User: What surface does this nanobody cover on its target, a bacterial aldo/keto reductase?

Target: MKTVRLNNGVQMPILGLGVFRVSDPQQCEKSVYEAINAGYRLIDTAAAYENEEAVGRGIKKSGVERQELFITTKLWVQDAGYESTKEAFAKSLKKLQLDYLDLYLIHQPFGDIYGSWKAMEELYKEGKIRAIGVSNFYPDRLADLMVHHEIVPAVNQIETHPYWQQVEGQ

Starting binder: QVQLQESGGGLVQPGGSLRLSCAASGSTFSNSRVGWYRQVPGKERELVATIASGGDTYFADSARGRFTISRGNAKNTVYLQMNNLKPEDTAVYYCWSMFFNSISGYTWGQGTQVTVSS

Backbone model:
């Protein structure tokens, strides 16, 4: 299986299933389960997709060991801020039925993203998140975040179709 | 397959010191964040300290100022020096590490008992 190495050494699969706009819970659960059985090892969701519970059920139904799966979700703009990020993260873990995330992203560059990033840095240092990153950050916002914080984002995901199309590693 | 083995636990009087070691086998600690959690029976595991591959450290409030964490001369060992131990430090101490030879997961050791009592 092909992977890319993130800036902290984490290996992220280049082939994954995105579940954007898969809102029907039974269809979402089935899609996740079938993708994992077909050999997908990265599942990309978000709090804003309102399907994390269905994703969690699909993962559990697959019977694939947790350490063989790379699970990504995202913090929504309404939950930005130091305390609300910690609360939103805990809710995402509970819905997904996971003890940790492989990748956690700030979904959009709005709101108190500095508070959010600080909370995510702590969760990373605690071992609750294996990599932290951002989504839809353009170069000026990314540079600003990096100047003010200790940990550089491992990923800047630009929003596209619900399926991860590929990124060849270097 | 990577395995972690803790050592150095035991019985110690209040105010005493212990040095815990975590040795990895099957792979190296390169580029990994490594750390220690502890667990009192009936409670969730609690972070104690972590150390990044570059040496940057992070401590829980309960450990800050009394404990230090370091990488040993052999790159496959991490140490937790615990000073001025108190009865509330009594727990099973677990080493953990994020290893990069898989796409996900953490490795946990089996744990070593630390008991602080007279």

Model: The binder's CDR3 lies across the target's N-terminal segment, the stretch around Q67, and loop residues Y100 and R130. CDR1, CDR2 and the framework meet the target's helical K125 and E126. Numbering is sequential along each chain, with no antibody scheme. All structures and outcomes here are computed, not measured.

User: Round 1 makes binder swaps M98W and S104R in CDR3. M98 rests on target R130, while S104 hydrogen-bonds to target R66, L69, Y100 and D102. Does binding improve?

Model: No, predicted binding declines, so the start remains the current lead. No reliable pose emerges to show which swap is responsible.

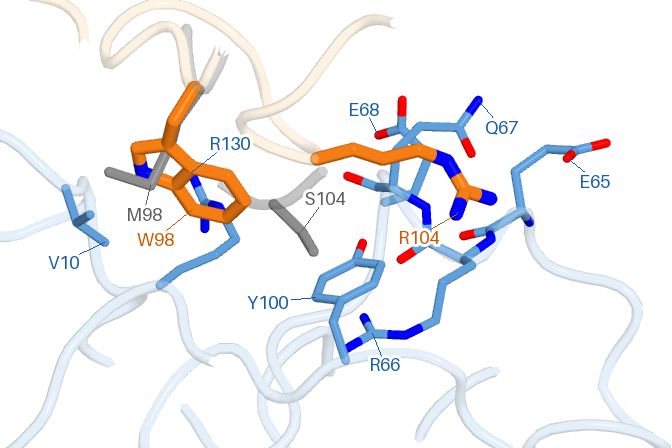
M98W and S104R overlaid on the earlier pose near target E65, E68 and R130, with old side chains gray, new ones orange and target residues blue. Throughout, dashed lines are the polar contacts of just the one model drawn; the description keeps to bonds found in a majority of the models.

User: Round 2 pairs S104R with Y106R. Binder Y106 lies against target Y100, G127 and R130. Should this bind worse?

Model: No, it should bind far better, and both swaps carry forward. The pose shifts. Binder R104 forms salt bridges with target E65 and E68, while R106 forms one with target D99 and stays against Y100. Matching positive side chains to these acids probably explains the gain, though neither swap is isolated.

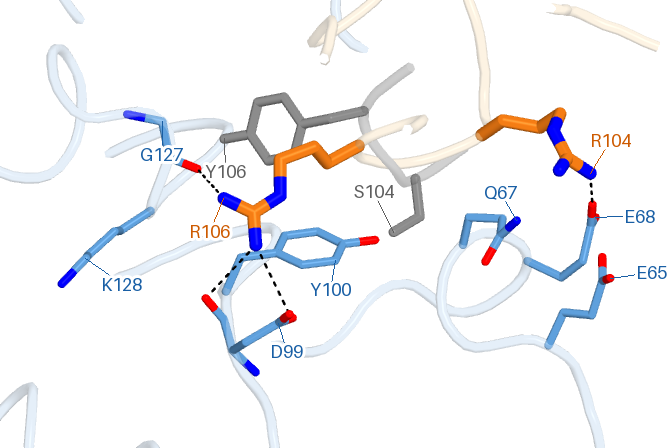
S104R and Y106R with target E65, E68, D99 and Y100.

User: Round 3 tries G105Y and R106S. Binder G105 shares a backbone hydrogen bond with target Q67, and R106 pairs with target D99. Does this cost any binding?

Model: Yes, a great deal is predicted lost, and the pose is uncertain. Serine cannot keep the salt bridge, and tyrosine may not fit where glycine does.

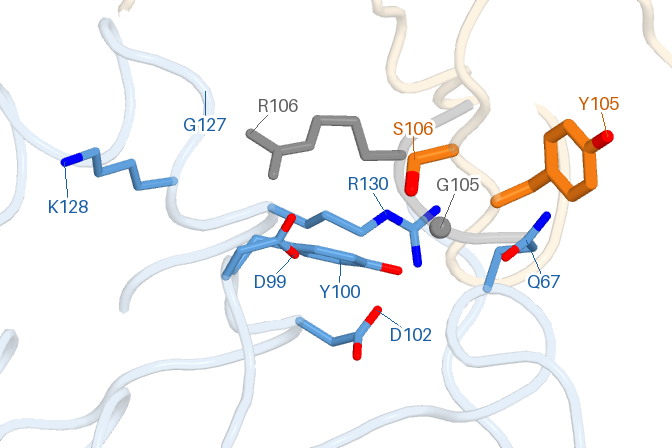
G105Y and R106S on the earlier pose, near target Q67, D99 and Y100.

User: Round 4 brings M98L and S102T. Binder M98 touches target G127 and R130, and the S102 backbone bonds to target Q11 and R130. Is this preferable to the current lead?

Model: No, the lead is expected to bind far better. The variant has no dependable pose, but both swaps add branching, which might crowd target R130.

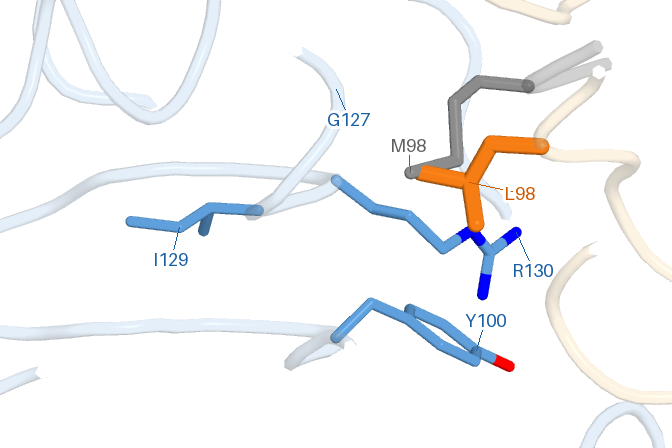
M98L beside target Y100, G127, I129 and R130.

User: Round 5 combines N101Q with G105Y. Binder N101 hydrogen-bonds to target R5, and G105 to target Q67. Is the pair tolerated?

Model: No, predicted affinity drops sharply, with no clear placement. Glutamine's extra length could misalign its amide, or tyrosine could distort the loop.

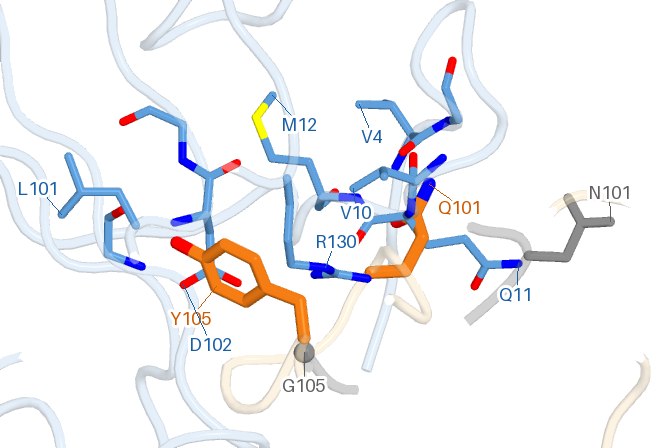
N101Q and G105Y on the earlier pose, near target R5, Q11 and R130.

User: Round 6 tests W96R and F100D. Binder W96 sits against target E126 and G127, and F100 against target N8, G9, V10 and Y124. Does association weaken or strengthen?

Model: It weakens greatly in the model. The new contacts are unresolved, but replacing two aromatic rings with charges plausibly sacrifices packing.

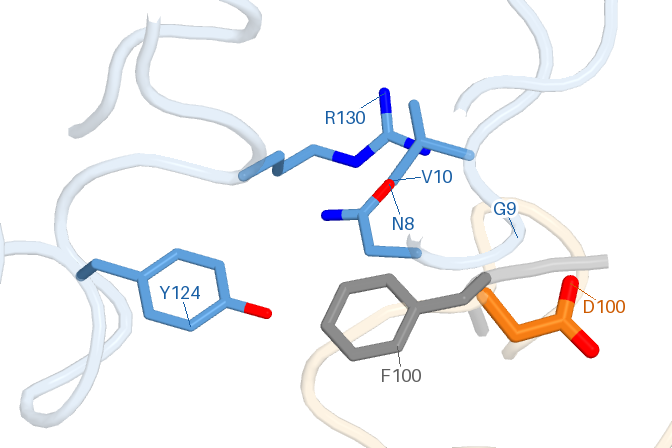
F100D with target N8, V10 and Y124.

User: Round 7 uses F99M and G105L. Binder F99 only grazes target R130, while G105 bonds to the backbone of target Q67. Is binding improved?

Model: No, computed binding falls steeply, without a trustworthy pose. Glycine allows backbone angles that leucine disfavors, although F99 could also matter by supporting the loop.

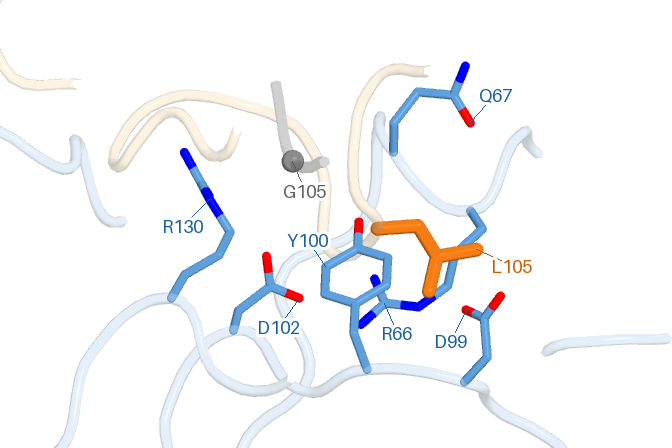
G105L on the earlier pose, near target Q67, Y100 and R130.

User: Round 8 makes F99L and F100L, replacing the binder rings beside target R130 and on the target's N8 to V10 stretch. Should it bind worse?

Model: Yes, it should be far worse. Binder L99 still just brushes target R130, but L100 finds no lasting contact. Binder S102 loses its bonds to target Q11 and R130, and binder R33 its bond to target K125. The rings may help seat the binder.

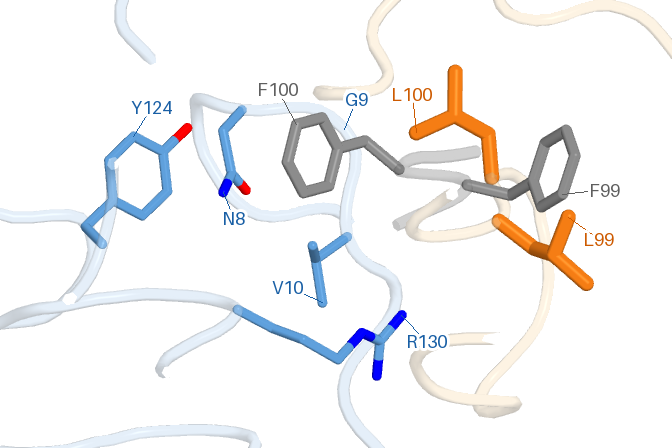
F99L and F100L with target N8, V10, Y124 and R130.

User: Round 9 has R33V and R106Y. In CDR1, R33 touches target K125 and bonds to its backbone, while R106 pairs with target D99. Is there a cost?

Model: Yes, a large predicted one, and the placement is unclear. Returning to tyrosine removes the charge facing D99, though valine's shorter reach may contribute too.

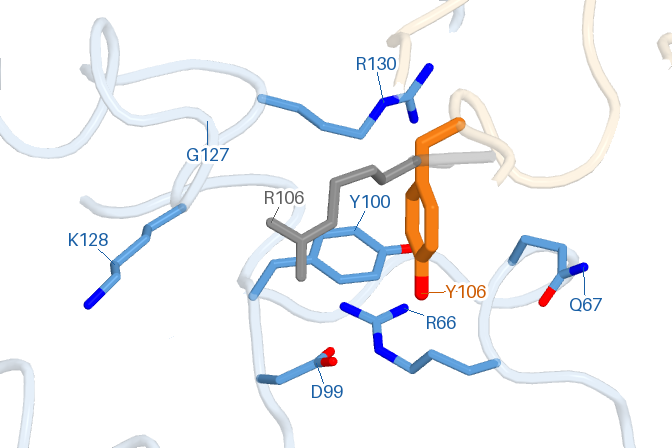
R106Y on the earlier pose, near target D99, Y100 and G127.

User: Round 10 joins F100L and S102N. Binder F100 lies against target V10 and Y124, and S102 bonds to target Q11 and R130. Would this be preferred?

Model: No, the current lead is modelled to bind far better. No pose is convincing, though a second loss involving F100L suggests leucine substitutes poorly for the ring.

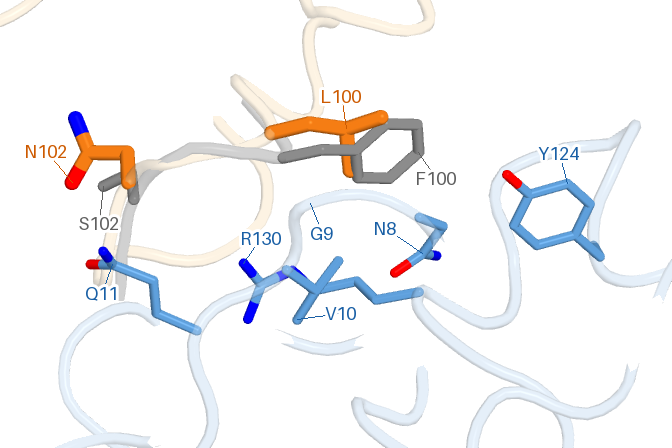
F100L and S102N with target V10, Q11, Y124 and R130.

User: Round 11 makes F100W and R106S, at the contacts with target V10 and D99 respectively. Is affinity preserved?

Model: No, expected affinity is much lower, and the pose is unsettled. Losing the salt bridge could suffice, so tryptophan's own effect is unknown.

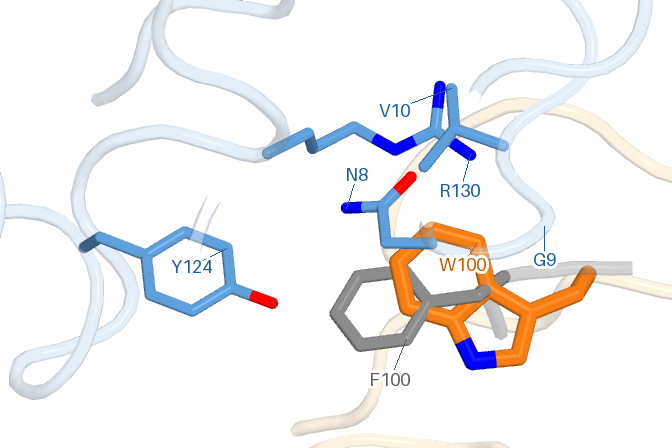
F100W on the earlier pose, near target N8, V10 and Y124.

User: Round 12 tries M98Y and R106L. Binder M98 leans on target G127 and R130, and R106 on target Y100 beside its D99 partner. Is association stronger or weaker?

Model: Much weaker, by prediction, with no firm pose. Leucine offers neither arginine's charge nor its side-chain hydrogen bonds, which may mask whatever tyrosine does.

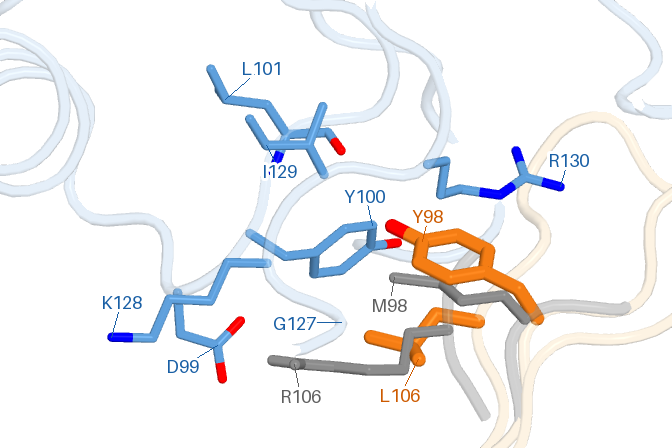
M98Y and R106L with target D99, Y100, G127 and R130.

User: Round 13 introduces M98Q and G105D, where the binder meets target R130 and Q67. Does binding improve?

Model: No, predicted binding declines severely. The geometry is uncertain, but aspartate removes glycine's flexibility and may be repelled by nearby target acids such as D102.

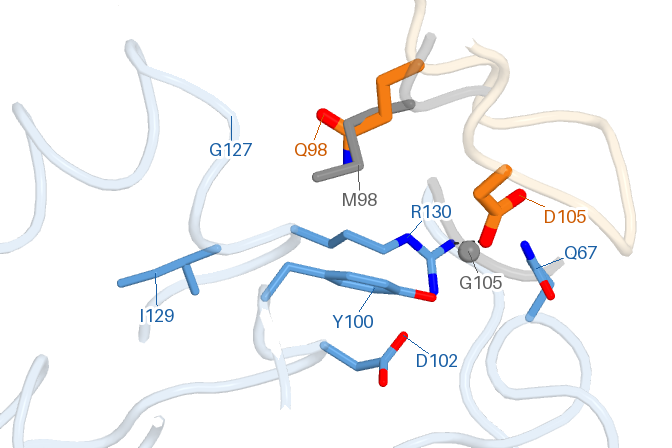
M98Q and G105D with target Q67, D102 and R130.

User: Round 14 combines G105L and R106N, changing the neighbors that bond to target Q67 and D99. Should this bind worse?

Model: Yes, far worse in the model, which cannot place it reliably. Added bulk at 105 and lost charge at 106 are both plausible causes.

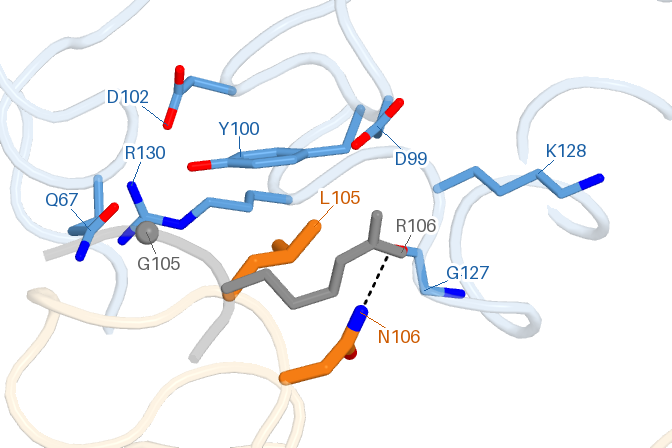
G105L and R106N with target Q67, D99 and Y100.

User: Round 15 pairs F100W with R104S. Binder F100 covers target N8 to V10, and R104 bridges to target E65 and E68. Does that cost anything?

Model: Yes, predicted binding suffers heavily, and no pose is secure. Serine cannot form those salt bridges, but the larger ring may share the blame.

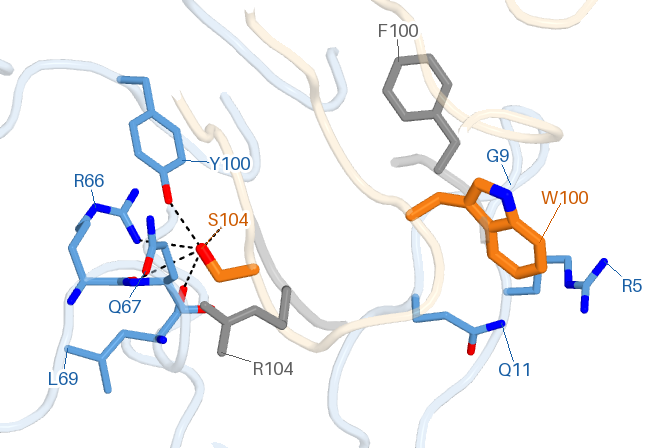
F100W and R104S with target G9, Q11, R66 and Q67.

User: Round 16 tests T50V and F100L. In CDR2, T50 bonds to the backbone of target K125 and touches target E126, while F100 rests on target V10. Is this variant favored?

Model: No, the current lead should bind far better. The contacts are unresolved, but valine lacks threonine's hydroxyl, and F100L is already suspect.

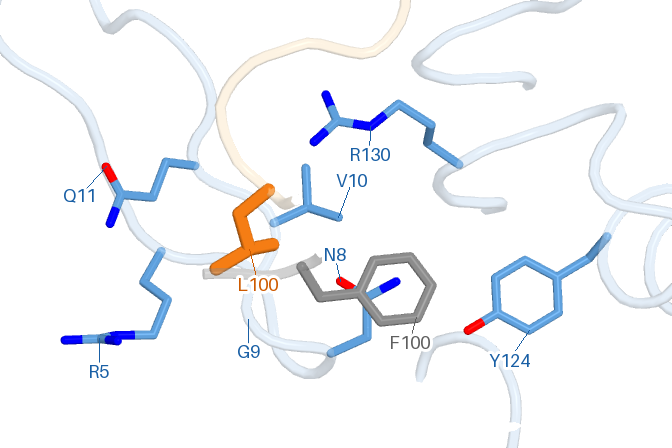
F100L on the earlier pose, near target N8, V10 and Y124.

User: Round 17 makes T50W and S102R, replacing small residues that bond to target K125 and to target Q11 and R130, respectively. Are they tolerated?

Model: No, computed affinity falls a long way, with no credible pose. Either side chain could be too large, and arginine may repel target R130.

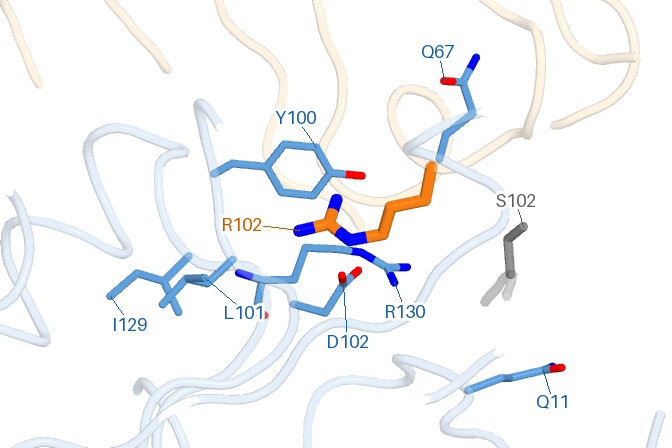
S102R on the earlier pose, near target Q11, Y100 and R130.

User: Round 18 combines M98W and F99G. Binder M98 contacts target G127 and R130, while F99 hardly reaches R130. Does association weaken or strengthen?

Model: It is predicted to strengthen, and both swaps are kept. Binder W98 spreads across target Y100, G127, I129 and R130, while G99 stays marginal. Binder R33 loses its hydrogen bond to target K125, W96 its packing with target E126, and F100 its packing with target G9.

The broader ring may outweigh those losses. Yet M98W fares worse alongside S104R in round 1, so any benefit may depend on G99 or on the shifted pose with R106.

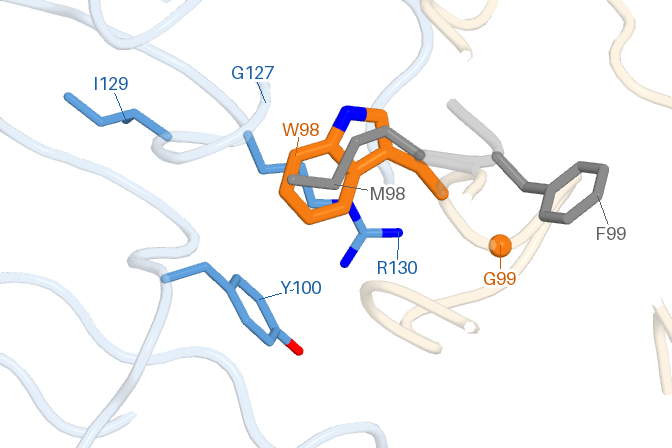
M98W and F99G with target Y100, G127, I129 and R130.

User: Which design is best overall?

Model: The round 18 design, carrying M98W, F99G, S104R and Y106R. It is predicted to bind far better than the start, with moderate confidence in its interface.

Final binder: QVQLQESGGGLVQPGGSLRLSCAASGSTFSNSRVGWYRQVPGKERELVATIASGGDTYFADSARGRFTISRGNAKNTVYLQMNNLKPEDTAVYYCWSWGFNSIRGRTWGQGTQVTVSS

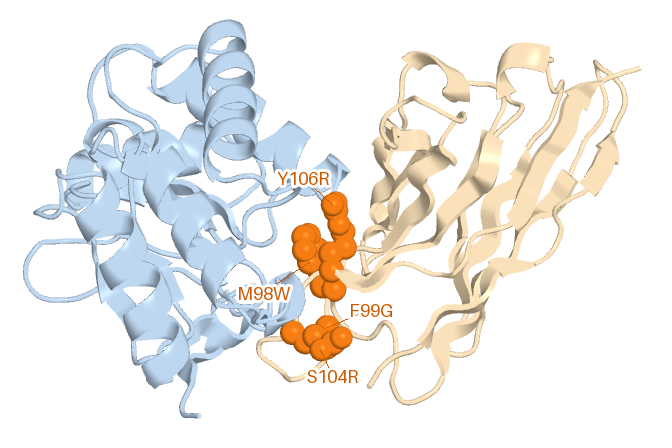
The final complex, with the target pale blue, the binder pale orange and side chains differing from the start as orange spheres.

User: What does this target want from a binder?

Model: The predictions favor arginines at binder 104, facing target E65 and E68, and at 106, facing target D99. In that setting they favor tryptophan at 98 paired with glycine at 99. They also favor keeping binder S102 and G105 small for their backbone bonds, and N101 polar for target R5. Binder I103, never varied, supplies hydrophobic packing against target M1, P13 and R41, while binder R33, Y37, L47, T50 and Y58 surround target K125 and E126.

The predictions argue against removing either new arginine, enlarging binder 102 or 105, or putting charges in place of the rings at 96 and 100. Every variant replacing binder F100 fares far worse, although it is not among the final design's main contacts. Because all swaps come in pairs, these preferences are firmer for combinations than for single residues.